# Side-chain replacements in a nanobody directed at an Escherichia coli protein

The site on this Escherichia coli protein poses a mixed chemical problem. Its largely helical surface places aromatic and aliphatic side chains beside amides and positive charges, so a binder must cover nonpolar surface without stranding polar groups. The binder is a 120-residue nanobody. All structures and binding effects described here are computed predictions, not measurements.

Target sequence: MESLSERTSTGYQQIHDGIIHLVDSARTETVRSVNALMTATYWEIGRRIVEFEQGGEARAAYGAQLIKRLSKDLSLRYKRGFSAKNLRQMRLFYLFFQHVEFARQCLAN

Starting nanobody: QVQLQESGGGLVQAGGSLRLSCAASGSIADFAIVGWYRQAPGKQRELVAHSLVLGGTIYADSVKGRFTISRDNAKNTVYLQMNSLKPEDTAVYYCNAKGDDEDGKLQEYWGQGTQVTVSS

Numbering is sequential along each chain and follows no antibody scheme. Each design modifies the incumbent, the best design so far, and is compared with it. Replacements are always in the binder, and target residues are identified as such.

## 1. Leu54 to Asn, Gly99 to Trp, Gln107 to Ile

The predicted effect on binding is strongly unfavorable. No reliable pose emerges. In the incumbent, CDR2 Leu54 lies against target Tyr42, Asn86, Gln89 and Met90, while both CDR3 positions only graze the target. Lost nonpolar packing at 54 or crowding at 99 could be responsible.

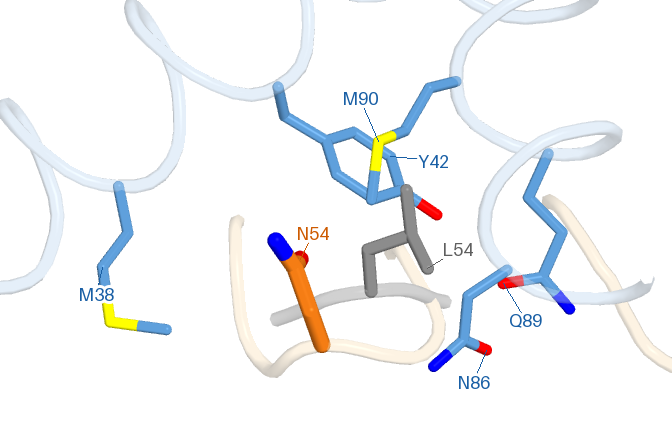
Leu54 to Asn near target Tyr42, Asn86, Gln89 and Met90, with the old side chain gray, the new one orange and target residues blue. Only one of the repeated predictions is pictured each time, with dashes for its possible hydrogen bonds; the text counts only contacts that most of the models share.

## 2. Asp30 to Glu, Ile33 to Leu, His50 to Pro

This variant is predicted to perform on par with the incumbent, which stays. In CDR1, Glu30 preserves the salt bridge to target Lys85, and Leu33 keeps target Phe93 and Phe97 but loses Phe96. CDR2 Pro50 releases target Phe97, which framework Leu47 picks up, perhaps compensating.

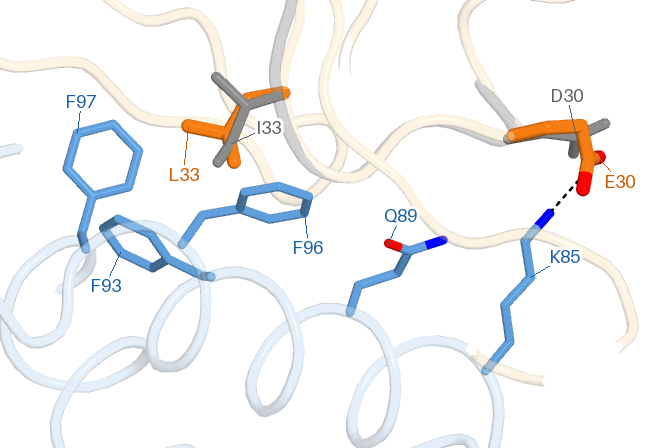
Ile33 to Leu and Asp30 to Glu near target Lys85, Phe93, Phe96 and Phe97.

## 3. Ala32 to Leu, Ile58 to Val, Gly99 to Ile

With these replacements, the modelled target is engaged far worse, and the pose is uncertain. Ala32 normally sits against target Leu92 and hydrogen-bonds through its backbone to target Gln89, while CDR2 Ile58 covers target Phe102 and Cys106. Added bulk at 32 or 99 may obstruct this approach.

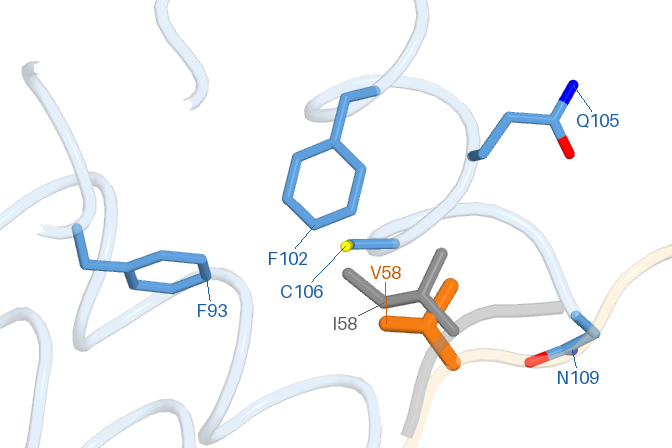
Ile58 to Val near target Phe93, Phe102 and Cys106.

## 4. Phe31 to Leu, Gly99 to Ala, Asp100 to Glu

Interaction with the target is predicted to be favored, and this design becomes the incumbent. The pose shifts. Leu31 rests on target Lys85, whereas Phe31 only brushed target Gln89. The longer acid at 100 pairs with target Arg91 instead of Arg88, and Ala99 remains peripheral. Binder Val53 gains target Tyr42, although binder Asp30 loses its salt bridge. The gain cannot be assigned to one replacement.

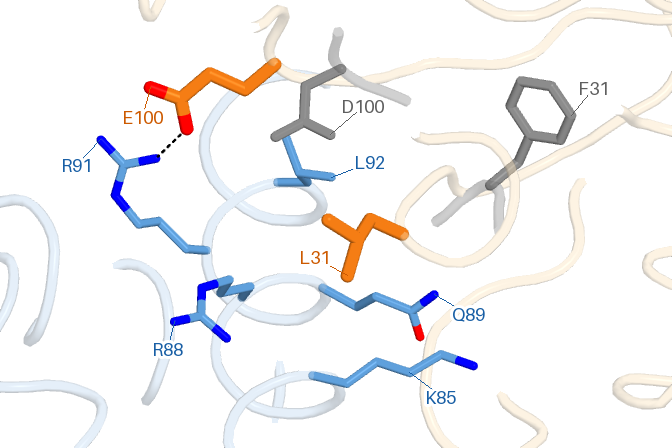
Asp100 to Glu and Phe31 to Leu near target Lys85, Arg88 and Arg91.

## 5. Leu31 to Ile, Ala32 to Ser, Val53 to Leu

The expected effect on affinity is detrimental. Ile31 and Ser32 retain their predecessors' contacts, but Leu53 leaves target Tyr42, Asn86 and Met90 for Lys85, staying on Gln89. Binder Leu52 also loses target Phe97. New backbone hydrogen bonds to target Gln89 apparently do not offset the lost packing.

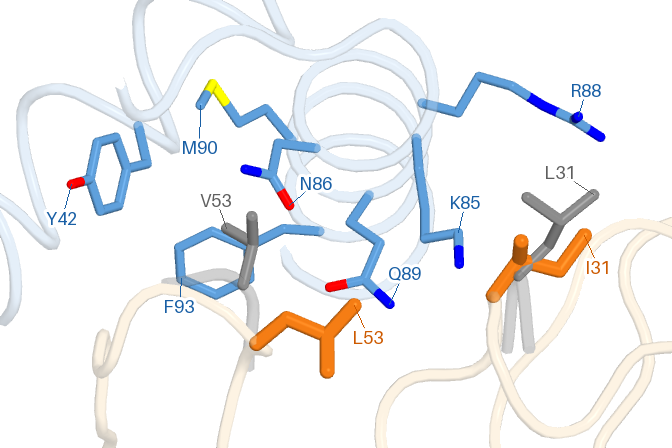
Val53 to Leu and Leu31 to Ile near target Tyr42, Lys85, Gln89 and Met90.

## 6. Asp30 to Gln, Leu54 to Phe, Leu106 to Phe

Predicted binding changes very unfavorably, and no dependable pose results. Rigid rings replace Leu54, now against target Tyr42, Gly81 and Asn86, and CDR3 Leu106, against target Leu95 and Phe96. Either may fit poorly. Position 30, whose backbone bonded to target Lys85, also loses its charge.

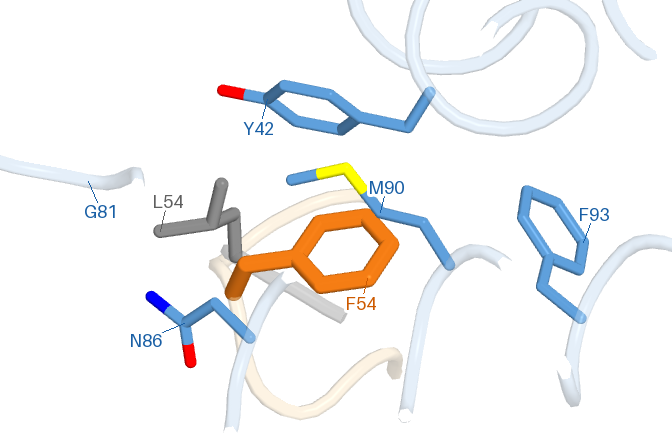
Leu54 to Phe near target Tyr42, Gly81 and Asn86.

## 7. Leu52 to Ile, Gly56 to Val, Glu102 to Asp

Against the target, this variant is predicted to outperform the incumbent, and it is carried forward. Ile52 keeps target Phe93 and Phe97. Val56 covers target Thr39 and Tyr42, where glycine hardly reached, and binder Asp102 makes no stable contact. The added nonpolar surface at 56 is a plausible, unisolated cause.

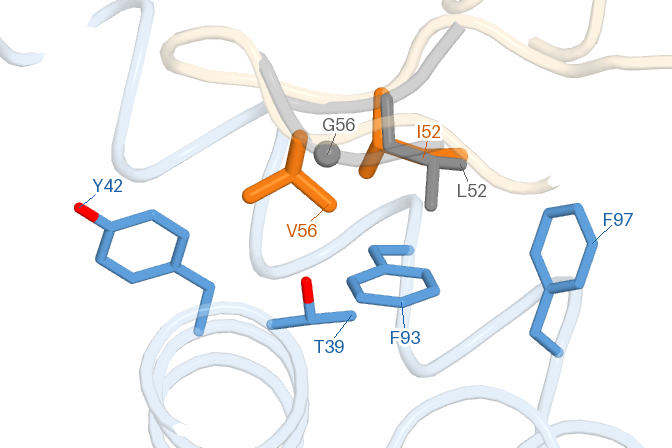
Leu52 to Ile and Gly56 to Val near target Thr39, Tyr42, Phe93 and Phe97.

## 8. Leu31 to Asp, Ile33 to Gln, Ala99 to Asp

With these in place, the target is engaged less well in the model. Asp31 forms a salt bridge with target Arg88, and Gln33 hydrogen-bonds to the backbone of target Gln89. Asp99 stays marginal, and binder Ala32 loses its hydrogen bond. The new polar contacts may not repay the cost of shedding water.

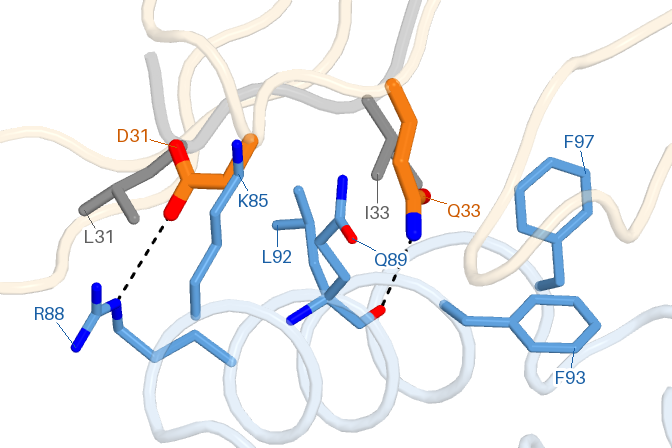
Leu31 to Asp and Ile33 to Gln near target Lys85, Arg88, Gln89 and Leu92.

## 9. Tyr59 to Trp, Glu100 to Ser, Gln107 to Asn

Under this variant, the predicted interaction is essentially unaffected, and the incumbent stands. Ser100 gives up the salt bridge to target Arg91, while positions 59 and 107 have little or no contact. That ion pair therefore appears dispensable.

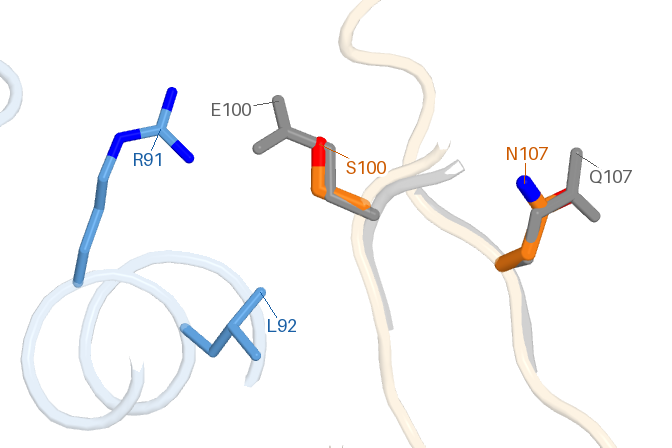
Glu100 to Ser and Gln107 to Asn, shown with target Arg91 and Leu92.

## 10. Ile52 to Gly, Val53 to Tyr, Leu54 to Phe

The computed effect on affinity is severely detrimental. No pose can be trusted. Glycine removes the side chain serving target Phe93 and Phe97, while adjacent rings replace compact residues packed around target Tyr42 and Asn86, probably spoiling the fit of CDR2.

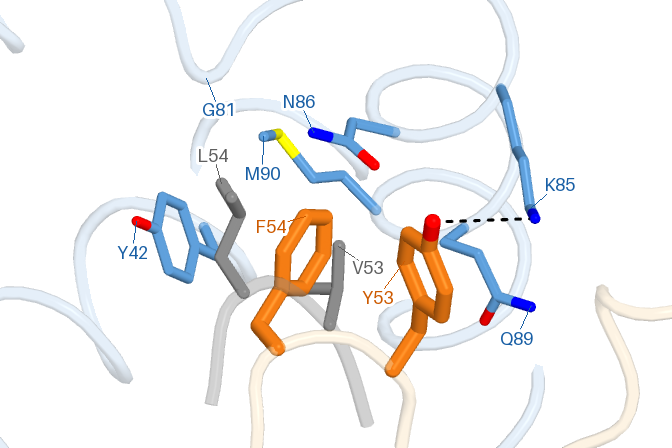
Val53 to Tyr and Leu54 to Phe near target Tyr42, Asn86, Gln89 and Met90.

## 11. Asp30 to Glu, Leu54 to Phe, Ala99 to Gly

The modelled effect on binding is markedly unfavorable. Phe54 keeps target Tyr42 and Asn86 but trades Gly81 for Met90, and CDR1 loses contacts with target Lys85 and Gln89. Glu30 and Gly99 contribute little contact and both appeared in tolerated designs, so suspicion falls on Phe54.

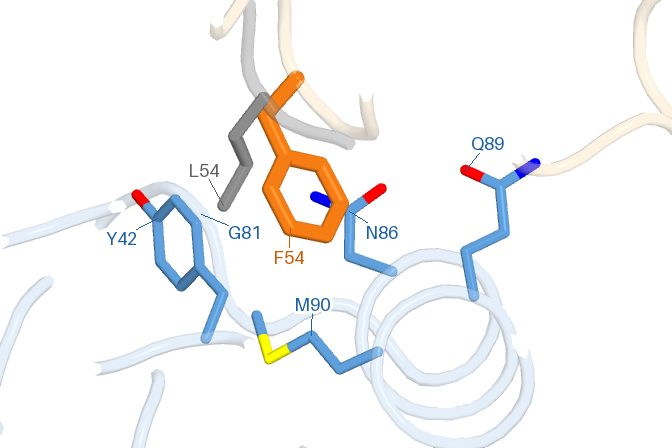
Leu54 to Phe near target Tyr42, Gly81, Asn86 and Met90.

## 12. Leu31 to Asn, Tyr59 to Asn, Ala99 to Gln

This variant is predicted to perform far below the incumbent. Asn31 abandons target Lys85 and Arg88 for Gln89, while Asn59 and Gln99 add no firm contact. Binder Ile52 and Ile58 both lose target Phe97, suggesting that the disturbance reaches the aromatic patch.

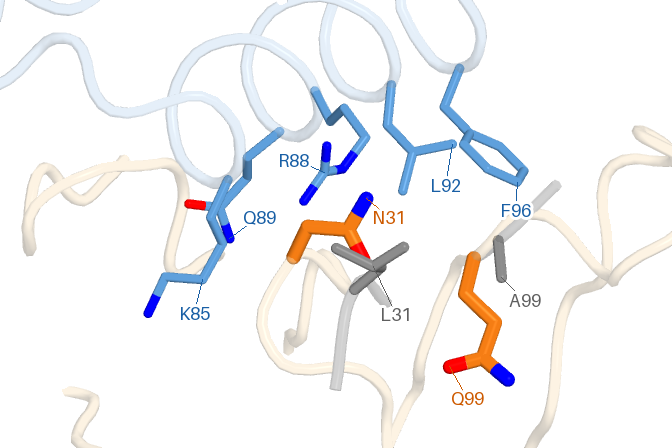
Leu31 to Asn and Ala99 to Gln near target Lys85, Arg88, Gln89 and Leu92.

## 13. Ile33 to Val, Ile52 to Asp, Leu54 to Ile

With these replacements, predicted engagement is much poorer, and the binder finds no convincing pose. Asp52 puts a charge where isoleucine met target Phe93 and Phe97, which is likely costly. The shorter Val33 and reshaped Ile54 may also weaken packing.

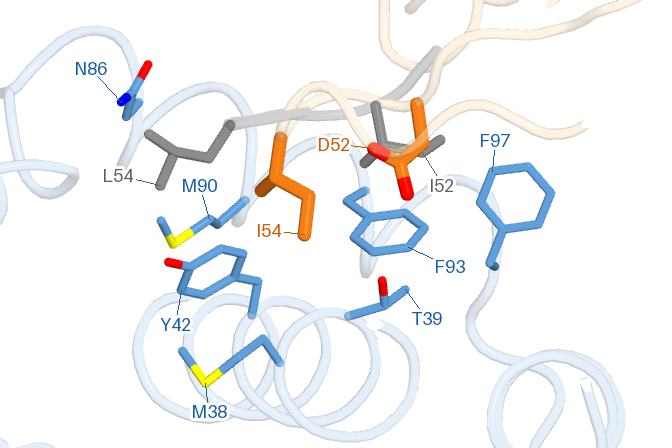
Leu54 to Ile and Ile52 to Asp near target Tyr42, Asn86, Phe93 and Phe97.

## 14. Leu31 to Ile, Ile52 to Phe, Gln107 to Tyr

Interaction is expected to be strongly disfavored. Ile31 only skims target Lys85 and Arg88, and Tyr107 remains marginal. Phe52 keeps target Phe93 and Phe97, but binder Ile58 loses the latter, possibly displaced by the larger ring.

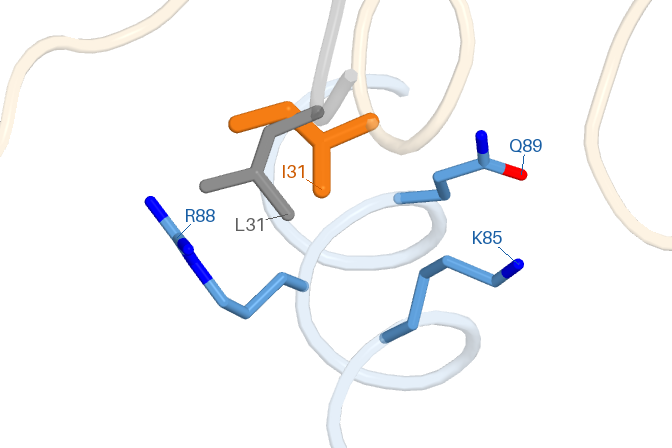
Leu31 to Ile near target Lys85, Arg88 and Gln89.

## 15. Ile33 to Leu, Val34 to Ile, Gly55 to Asp

The expected effect on affinity is beneficial, and this design becomes the incumbent. Leu33 keeps target Gln89 and Leu92 and adds Phe93. Ile34 has no lasting contact, and Asp55 newly brushes target Asn35 and Tyr42. Fuller packing at 33 may help, although Leu33 brought no net gain in design 2, with different neighbors.

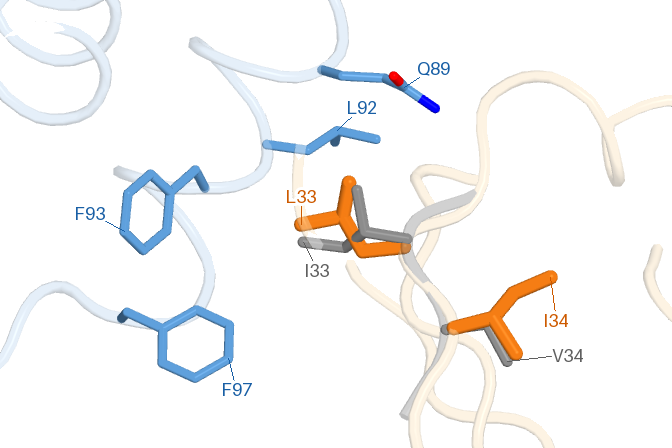
Ile33 to Leu and Val34 to Ile, shown with target Gln89, Leu92 and Phe93.

## 16. His50 to Thr, Lys98 to Arg, Leu106 to Met

The predicted effect on binding is unfavorable. Thr50 scarcely reaches target Phe97, which histidine covered. In CDR3, Arg98 retains target Phe96 and Phe97, and Met106 retains target Leu95 and Phe96. The contacts thus offer only position 50 as an explanation, and a weak one, since design 2 tolerated losing that contact.

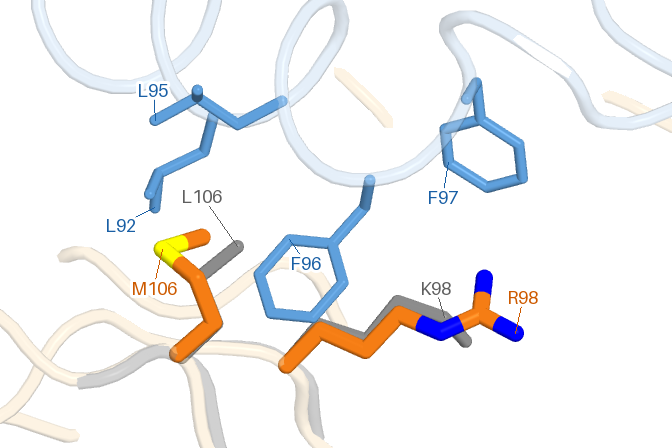
Lys98 to Arg and Leu106 to Met near target Leu95, Phe96 and Phe97.

## 17. Leu33 to Pro, Lys98 to Val, Ala99 to Pro

This variant performs far worse than the incumbent in the prediction. The pose shifts: Pro33 exchanges target Gln89 and Phe93 for Phe96, Val98 loses target Phe97, and Pro99 loses its slight contact. Proline restricts the backbone and may distort both loops.

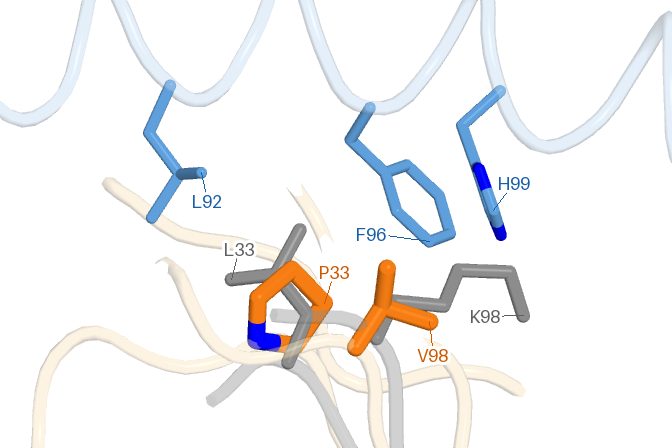
Leu33 to Pro and Lys98 to Val near target Leu92 and Phe96, with the old binder superimposed on the new pose.

## 18. Ala32 to Gly, Leu33 to Glu, Ile52 to Val

With these in place, modelled engagement is far weaker. Gly32 remains marginal, Glu33 brings a carboxylate against target Leu92 and Phe93, and the shorter Val52 loses target Phe97. Binder Leu31 also lets go of target Lys85, Arg88 and Gln89. Charge on nonpolar surface and reduced packing are both plausible causes.

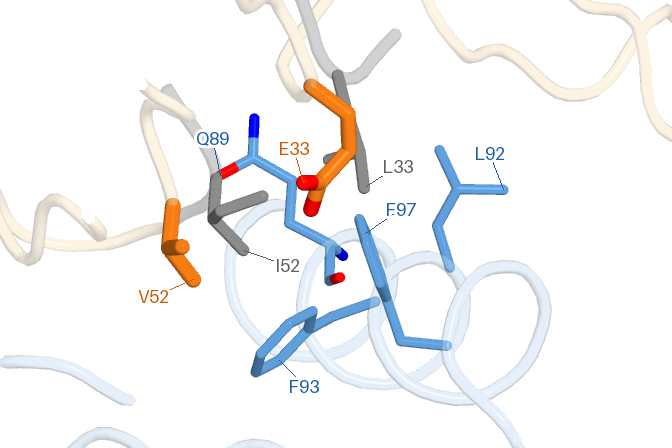
Leu33 to Glu and Ile52 to Val near target Leu92, Phe93 and Phe97.

## 19. Leu31 to Ile, Ile52 to Phe, Val53 to Leu

Under this variant, interaction is predicted to be heavily disfavored. Phe52 and Leu53 keep their partners, but Ile31 loses target Lys85, binder Leu54 loses target Asn86, and binder Ile58 loses target Phe97. As in design 14, extra bulk in CDR2 may displace neighboring side chains.

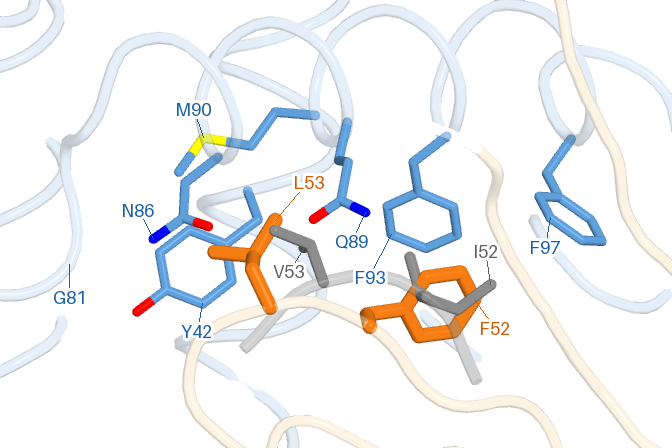
Val53 to Leu and Ile52 to Phe near target Tyr42, Gln89, Phe93 and Phe97.

## The final design and what the predictions favor

Design 15 is the best overall, combining the replacements of designs 4, 7 and 15. It is predicted to bind far better than the starting nanobody, with a confidently modelled interface.

Final sequence: QVQLQESGGGLVQAGGSLRLSCAASGSIADLALIGWYRQAPGKQRELVAHSIVLDVTIYADSVKGRFTISRDNAKNTVYLQMNSLKPEDTAVYYCNAKAEDDDGKLQEYWGQGTQVTVSS

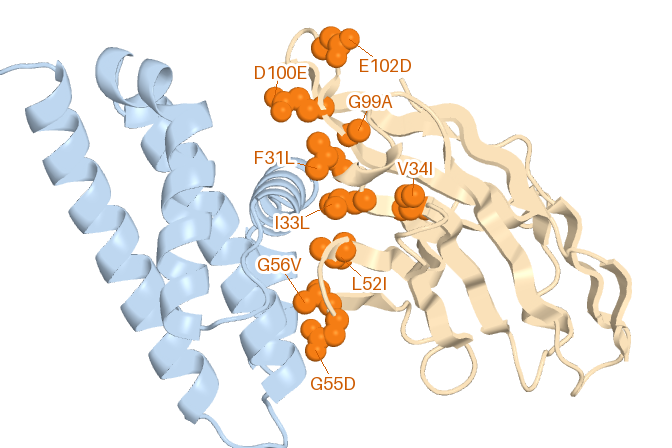
The final complex, with the target pale blue, the binder pale orange and side chains that differ from the start as orange spheres.

The predictions favor closely fitted aliphatic side chains. Binder Leu33, Ile52 and Ile58 cover target Phe93, and the latter two join binder His50 on target Phe97. Binder Val53, Leu54 and Val56 surround target Tyr42. Binder Leu31 lies against target Lys85 and Arg88, probably using their hydrocarbon stems, while binder Lys98 and Leu106 cover target Phe96. The salt bridge from binder Glu100 to target Arg91 appears optional.

Because replacements come in groups, the cautions are inferences. On the binder, the predictions argue against rings at 52 to 54, shortening at 52, polar residues at 31, 33, 52 or 54, proline at 33, and anything larger than alanine at 99. Shape appears to matter as much as hydrophobicity: even Ile31, Leu53 and Ile54 occur only in designs predicted to bind less well.